The target was Spore-associated protein A.

Target sequence: MHTRKLATLLTGAAVAASATMVMGAAPAGAAGPCGSSYNRVGVYAINHKVDGSRTGTLEVYYSSSTGKNCALTYGYGKYANTKSWKGVAISRGDGSGNDSDAGEFTHYAGPVYVSAPNQCIDVQGTVPDWNTRKLNNVHCG

Starting nanobody, numbered sequentially along the chain: QVQLQESGGGLVQAGGSLRLSCAASGNTDEVDVMGWYRQAPGKEREFVAAIAGGHIKKYADSVKGRFTISRDNAKNTVYLQMNSLKPEDTAVYYCASIDGDYWGQGTQVTVSS

Structure prediction before any mutation:
Amino acid sequence: MHTRKLATLLTGAAVAASATMVMGAAPAGAAGPCGSSYNRVGVYAINHKVDGSRTGTLEVYYSSSTGKNCALTYGYGKYANTKSWKGVAISRGDGSGNDSDAGEFTHYAGPVYVSAPNQCIDVQGTVPDWNTRKLNNVHCG
Amino acid sequence: QVQLQESGGGLVQAGGSLRLSCAASGNTDEVDVMGWYRQAPGKEREFVAAIAGGHIKKYADSVKGRFTISRDNAKNTVYLQMNSLKPEDTAVYYCASIDGDYWGQGTQVTVSS
């Protein structure tokens, strides 16, 4: 079980204020599925494609020590602790280098990783099934 | 509006292979999740496979390990590689958006024993 309480997002050196603050002084916490050197740089809602209700969260992490981006798809609400089909994918913005994970998971899909020095990534999460959030050419650097 | 056109169906012996193609035209930015359904005579249409973006894939249990879905986003084309075909795979195969707004006309696949 790999869940993170929302309150953890609000502690420390202002992760709640900006995703870019992760590079500064994010407080120490329990290692997440991406690994202890990874700091969260993005948090994106995934919503039901018909009614718009929140179904999940696509999270993006970066580690300066590995030089990699990492992504996870968590369920939200009734999907947070319920086995349901979840997916996550990450690639470089030029379409090269991809990693993906999908299946019947209780808590999250991933981790998935890509090295994208000096370039952007594409990232996508889905839960449940085809309720998806896709971001192109994000987290450049 | 999006138009979907399947191709690649036909007659094949059991154990054989076919590759279906689905070319999308029109406002293709409106569809991210594309897939394949099939309908055998006297049966309801059933899910076969789908792909979100270029990498997140799902398959019906009856086709896992035999069928592979893929996508060439530059050509707006989705493919279904069907290997180790069985007579039970005989059906009209439809390309569709997964939300159901757009459907192709269907292509017949017939697998002889």

Every structure and binding effect described here was computed, and none was measured.

## Trial 1: H55Y

Carrying H55Y, the nanobody was predicted to bind more strongly than the starting design. Its His55, in CDR2, had rested against the target's Asn98. Tyrosine kept that contact, reached the target's Ala89 and Ser91, and added a backbone hydrogen bond with Ser100. The larger ring probably covered this patch of small side chains more fully. H55Y was carried forward.

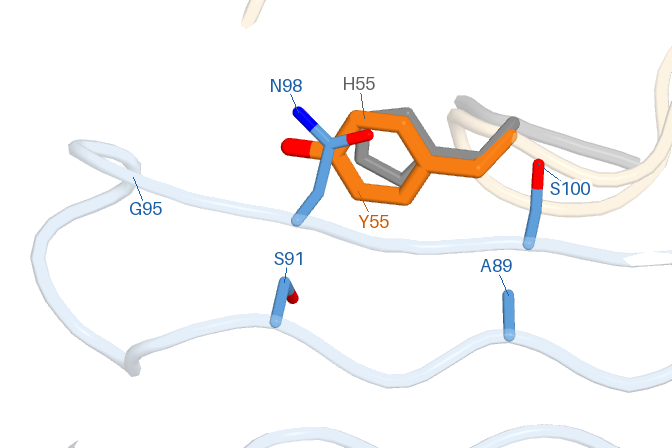
H55Y beside the target's Ala89, Ser91, Asn98 and Ser100, with the old side chain in gray, the new one in orange and target residues in blue. In every panel, a dashed line is a polar contact in that particular model; the text follows the consensus of the predictions, so the two can differ.

## Trial 2: I56W

In a couple of words, the prediction for I56W was far worse. In the best design so far, Ile56 of CDR2 lay across the target's strands, touching Trp85, Gly87, Val88, Ala89, Gln124 and Thr126. With tryptophan there, the nanobody could not be placed reliably on the target. The site was probably too snug for a double ring, and isoleucine stayed.

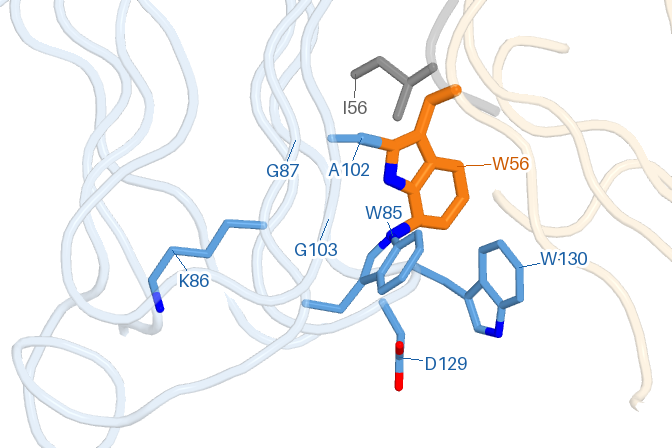
I56W with the target's Trp85, Gly87, Ala102 and Trp130.

## Trial 3: D32N and Y55T

With D32N and Y55T, predicted binding weakened sharply. The nanobody's Asp32, in CDR1, had made a hydrogen bond to the target's Gln124 and a salt bridge with its Lys134. Asparagine removed the charge, while threonine removed the ring that had covered the target's Ala89, Ser91 and Asn98. No dependable model of the complex emerged, and either mutation could have been responsible. Both were dropped.

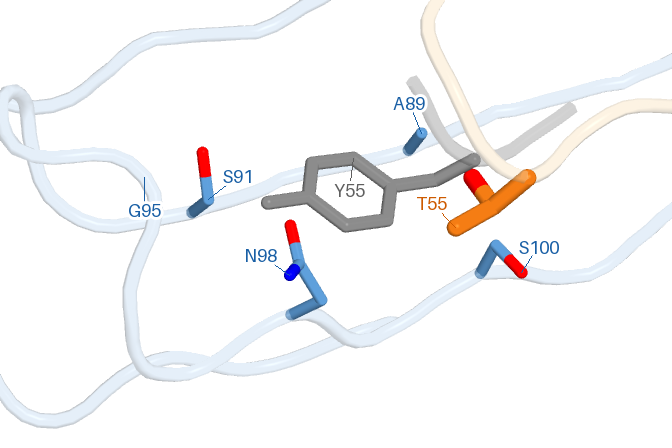
Y55T with the target's Ala89, Ser91, Asn98 and Ser100.

## Trial 4: D32I and D99N

Carrying D32I and D99N, the nanobody was expected to be a much weaker binder than the best design so far, and its position on the target became uncertain. An isoleucine side chain could replace neither of Asp32's polar links to the target's Gln124 and Lys134. Asp99, in CDR3, had only grazed the target's Lys49. That made position 32 the likelier cause, although each mutation removed a negative charge near a target lysine. Neither was kept.

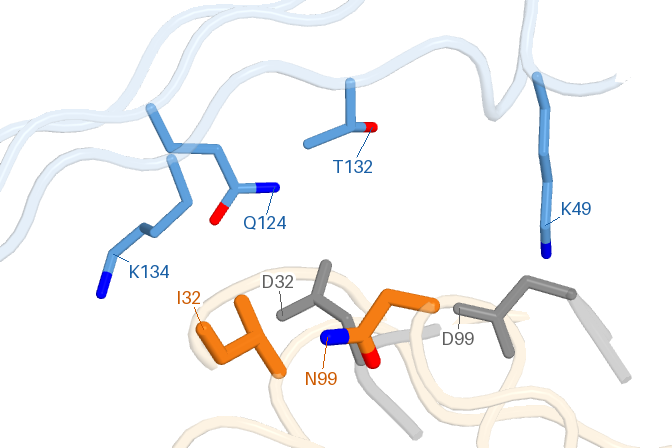
D32I and D99N with the target's Lys49, Gln124, Thr132 and Lys134.

## Trial 5: Y55N and K58L

The computed verdict on Y55N with K58L was far worse. Lys58, in CDR2, had done two jobs, lying against the target's Trp85 and Trp130 and forming a salt bridge with its Asp129. Leucine offered a greasy surface but no charge, and asparagine at binder position 55 gave up the aromatic ring. Without a trustworthy structure, the two losses could not be weighed separately, and the pair was discarded.

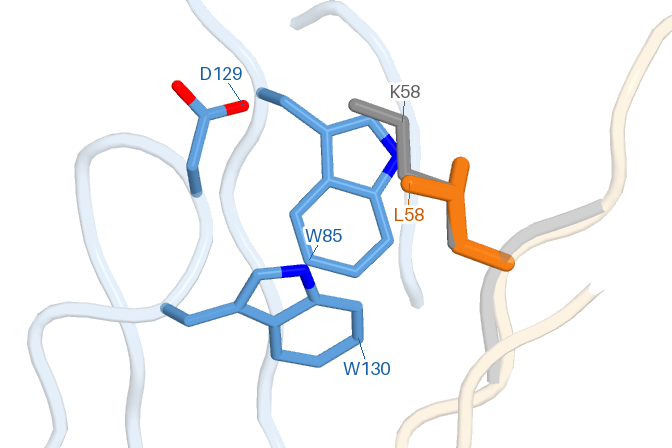
K58L laid onto the earlier design's pose, with the target's Trp85, Asp129 and Trp130.

## Trial 6: A52V and K58M

With A52V and K58M, modelled binding fell steeply, and the nanobody found no convincing placement. Ala52, in CDR2, had touched the target's Trp130, and valine added bulk at that spot. Methionine roughly matched the shape of Lys58 but could not form its salt bridge with the target's Asp129. The lost charge was a plausible cause, shared with trial 5, but neither trial isolated it. The design stayed unchanged.

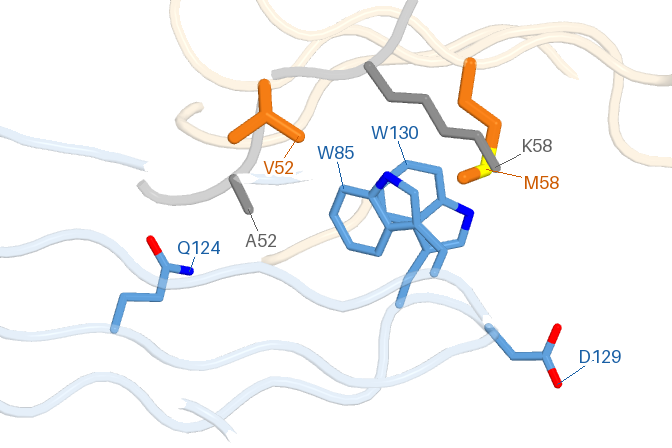
K58M and A52V with the target's Trp85, Gln124, Asp129 and Trp130.

## Trial 7: Y55I

Carrying Y55I, the nanobody was predicted to bind far more weakly than the best design so far. Isoleucine touched the target's Ala89, Asn98 and Ser100, but lost both the Ser91 contact and the backbone hydrogen bond with Ser100. A new contact between the binder's Ile56 and the target's Trp130 did not compensate. A flat ring with a polar tip seemed to suit this largely polar patch better than a branched hydrocarbon, and Tyr55 remained.

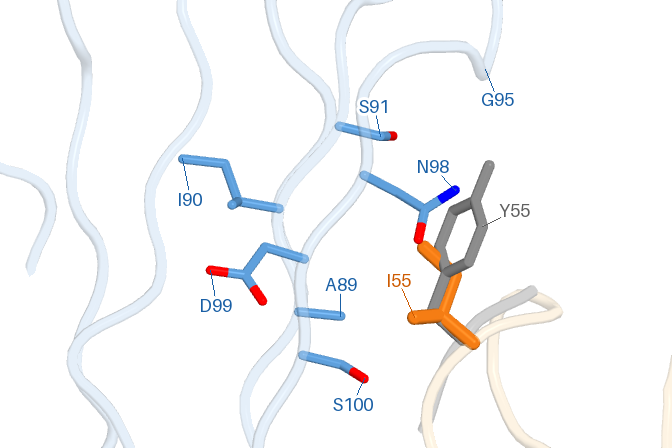
Y55I with the target's Ala89, Ser91, Asn98 and Ser100.

## Trial 8: D32N

Summed up briefly, D32N alone was predicted to be much worse. Asparagine is almost the same size as aspartate, yet it only brushed the target's Gln124 and Lys134, where Asp32 had held a hydrogen bond and a salt bridge. This pointed to the negative charge as the useful feature. It also showed that D32N could have been enough to explain trial 3. Asp32 was retained.

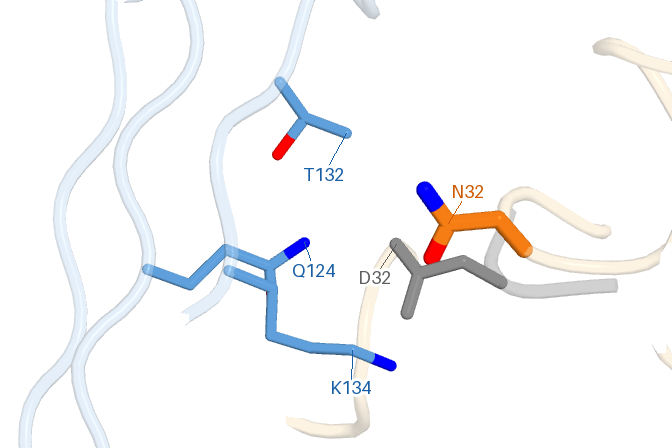
D32N with the target's Gln124, Thr132 and Lys134.

## Trial 9: V33I

With V33I, predicted binding improved. This CDR1 residue leaned on the target's Trp130 both before and after, and the extra carbon may have made a closer fit against the ring.

Elsewhere, the binder's Gly54 gained a backbone hydrogen bond to the target's Gln124, and its Ile56 reached Trp130. Meanwhile, its Asp32 lost the salt bridge with the target's Lys134, and its Tyr55 moved off Ala89 and Ser91. Those particular contacts were evidently not indispensable, and the mixed exchange did not fully explain the gain. V33I joined H55Y in the best design so far.

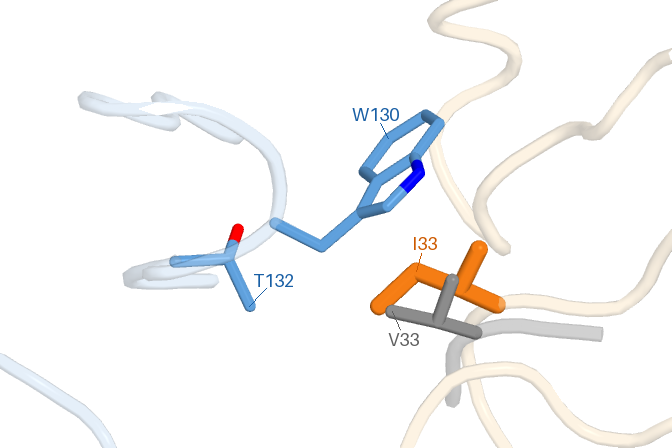
V33I with the target's Trp130 and Thr132.

## Trial 10: I33F

Carrying I33F, the nanobody was expected to bind much less well than the best design so far. Isoleucine had sat against the target's Trp130, whereas phenylalanine left no reliable bound arrangement. Aromatic rings can stack favorably, but they need room and a suitable angle, which this position probably lacked. Ile33 stayed.

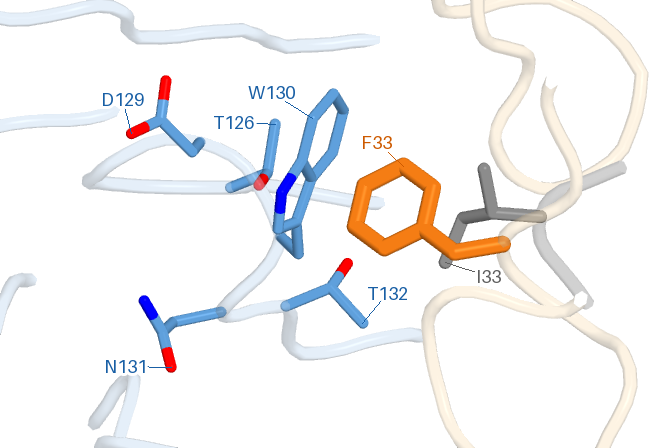
I33F with the target's Thr126, Asp129, Trp130 and Thr132.

## Trial 11: A52W

The prediction for A52W, in short, was far worse. Where the binder's Ala52 had touched only the target's Trp130, tryptophan also spread over Gly87, Val88, Ala89, Gln124 and Thr126 and hydrogen-bonded to Gln124. Much of that surface had belonged to the binder's Ile56, and the nanobody shifted.

Ile56 picked up the target's Ser100 and Ala102, and the binder's Asp32 regained its salt bridge. However, the hydrogen bonds from Asp32 and Gly54 to the target's Gln124 disappeared, as did the one between Tyr55 and the target's Ser100. The big ring seemed to win its contacts by displacing its neighbors, and it was not kept.

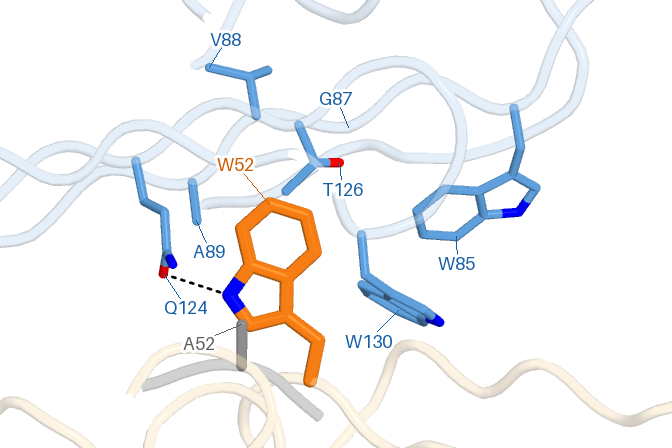
A52W with the target's Gly87, Val88, Ala89, Gln124, Thr126 and Trp130.

## Trial 12: I33L

With I33L, computed binding weakened. Leucine still lay against the target's Trp130, so the contacts did not explain the drop. The two side chains are the same size but branch at different carbons, and branching next to the backbone, as in isoleucine and valine, may have fitted better here. The design kept Ile33.

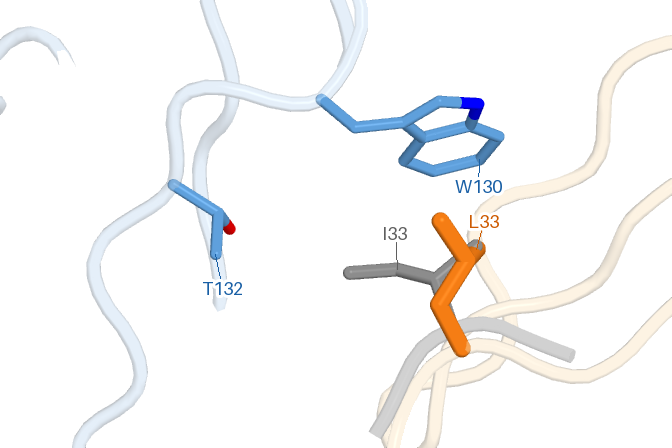
I33L with the target's Trp130 and Thr132.

## Trial 13: A52V and Y55T

Carrying A52V and Y55T, the nanobody was predicted to be a weaker binder than the best design so far. Valine, like alanine, touched only the target's Trp130. Threonine held on to the target's Asn98 and the backbone hydrogen bond with Ser100, but lost the contact that tyrosine made with Gly95 in this design.

The binder's Asp32 recovered its salt bridge and its framework Phe47 met Trp130, while its Gly54 lost the bond to Gln124 and its Ile56 left Trp130. Removing the tyrosine ring may have been the cost, as in trial 7, though valine's share was unknown. Both mutations were set aside.

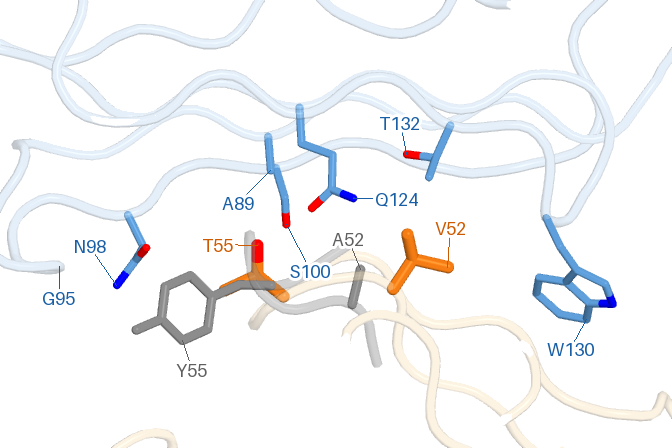
Y55T and A52V with the target's Gly95, Asn98, Ser100 and Trp130.

## Trial 14: E30G and A52I

In a word, the prediction for E30G with A52I was better. Isoleucine at binder position 52 kept the contact with the target's Trp130 and extended to Trp85, Thr126 and Thr132. Position 30, in CDR1, had no lasting contact with the target as either glutamate or glycine.

The binder's Asp32 paired with Lys134 again, its Phe47 reached Trp130 and its Tyr55 returned to Ala89. In exchange, its Gly54 gave up the bond to Gln124 and its Ile56 left Trp130. Isoleucine plausibly filled space that alanine had left empty, without tryptophan's crowding, but a contribution from E30G could not be excluded. Both were carried forward.

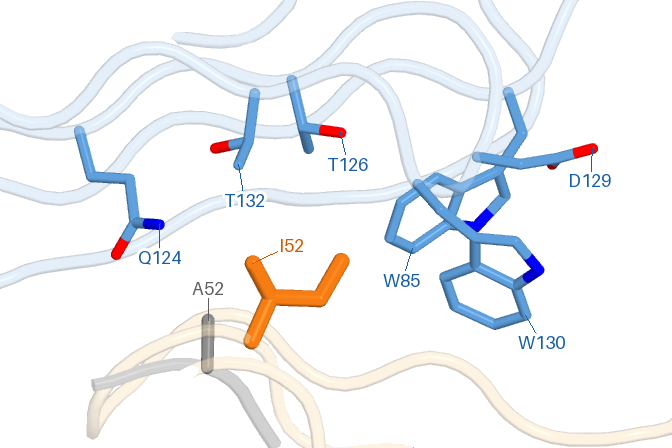
A52I with the target's Trp85, Thr126, Trp130 and Thr132.

## Trial 15: K58R and G100H

With K58R and G100H, predicted binding held steady. Arginine preserved lysine's contacts with the target's Trp85 and Trp130 and its salt bridge with Asp129, and also pressed against that aspartate. The binder's Ile56 lost touch with the target's Thr126. Binder position 100, in CDR3, made no consistent contact before or after. With no clear gain, the pair was not adopted.

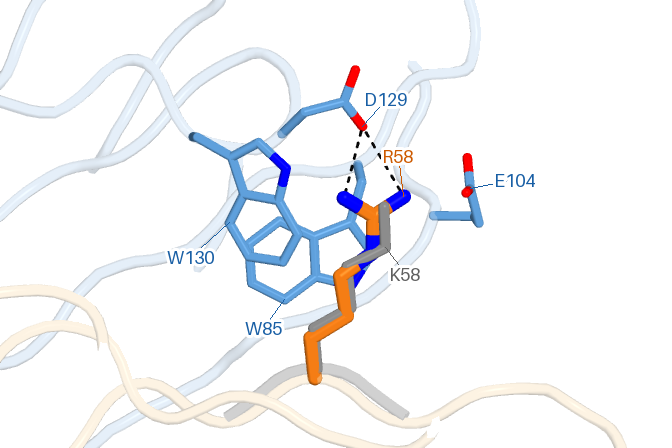
K58R with the target's Trp85, Glu104, Asp129 and Trp130.

## Trial 16: K58R

Carrying K58R alone, the nanobody was expected to bind about as well as the best design so far. Arginine again lay against the target's Trp85 and Trp130 and paired with Asp129, and the binder's Ile56 again lost the target's Thr126. Either long, positive side chain appeared to serve, and the similar outcomes suggested that G100H had mattered little. Lys58 stayed.

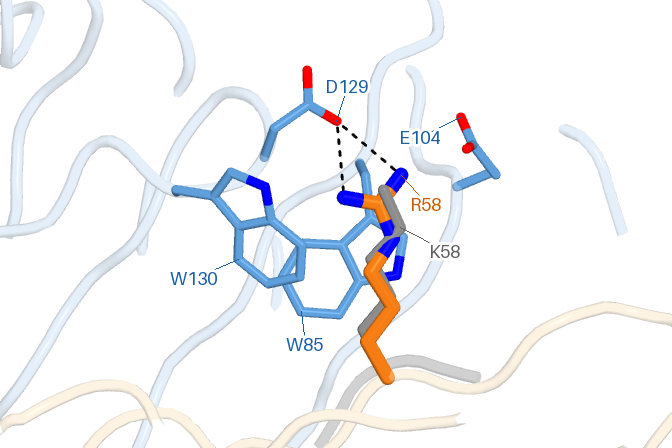
K58R on its own, near the target's Trp85, Glu104, Asp129 and Trp130.

## What the target wants from a binder

The best design overall came from trial 14 and carried E30G, V33I, A52I and H55Y. It was predicted to bind far better than the starting nanobody, with a confidently modelled interface.

Final sequence: QVQLQESGGGLVQAGGSLRLSCAASGNTDGVDIMGWYRQAPGKEREFVAAIIGGYIKKYADSVKGRFTISRDNAKNTVYLQMNSLKPEDTAVYYCASIDGDYWGQGTQVTVSS

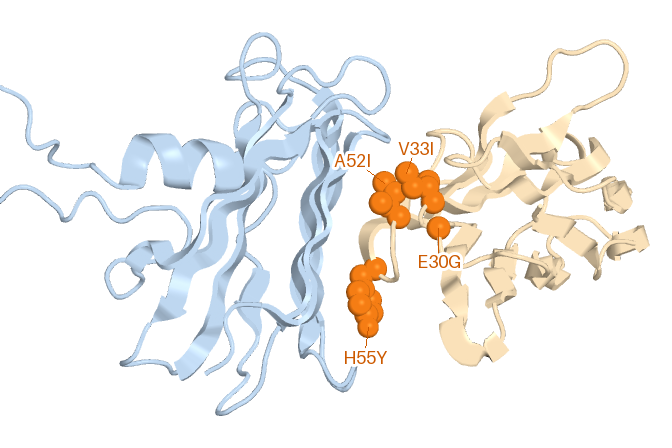
The whole final complex, with the target in pale blue, the binder in pale orange and the side chains that differ from the start as orange spheres.

The predictions favored a close hydrophobic fit around the target's Trp130, supplied by the binder's Ile33, Phe47, Ala50, Ile52, Lys58 and Ile98, with its Ile56 covering the neighboring strands. Isoleucine did best among the residues tried at position 33. It also appeared to suit position 52, though it was tested there only alongside E30G.

Around that core, they favored tyrosine at binder position 55 for the target's Asn98 and Ser100 patch, a negative aspartate at 32 facing Gln124 and Lys134, and lysine or arginine at 58 facing Asp129.

They argued against large rings at binder positions 33, 52 and 56, leucine at 33, smaller replacements for Tyr55 and a neutral residue at 32. Removing the positive charge at 58 also looked risky, although that evidence came only from paired mutations.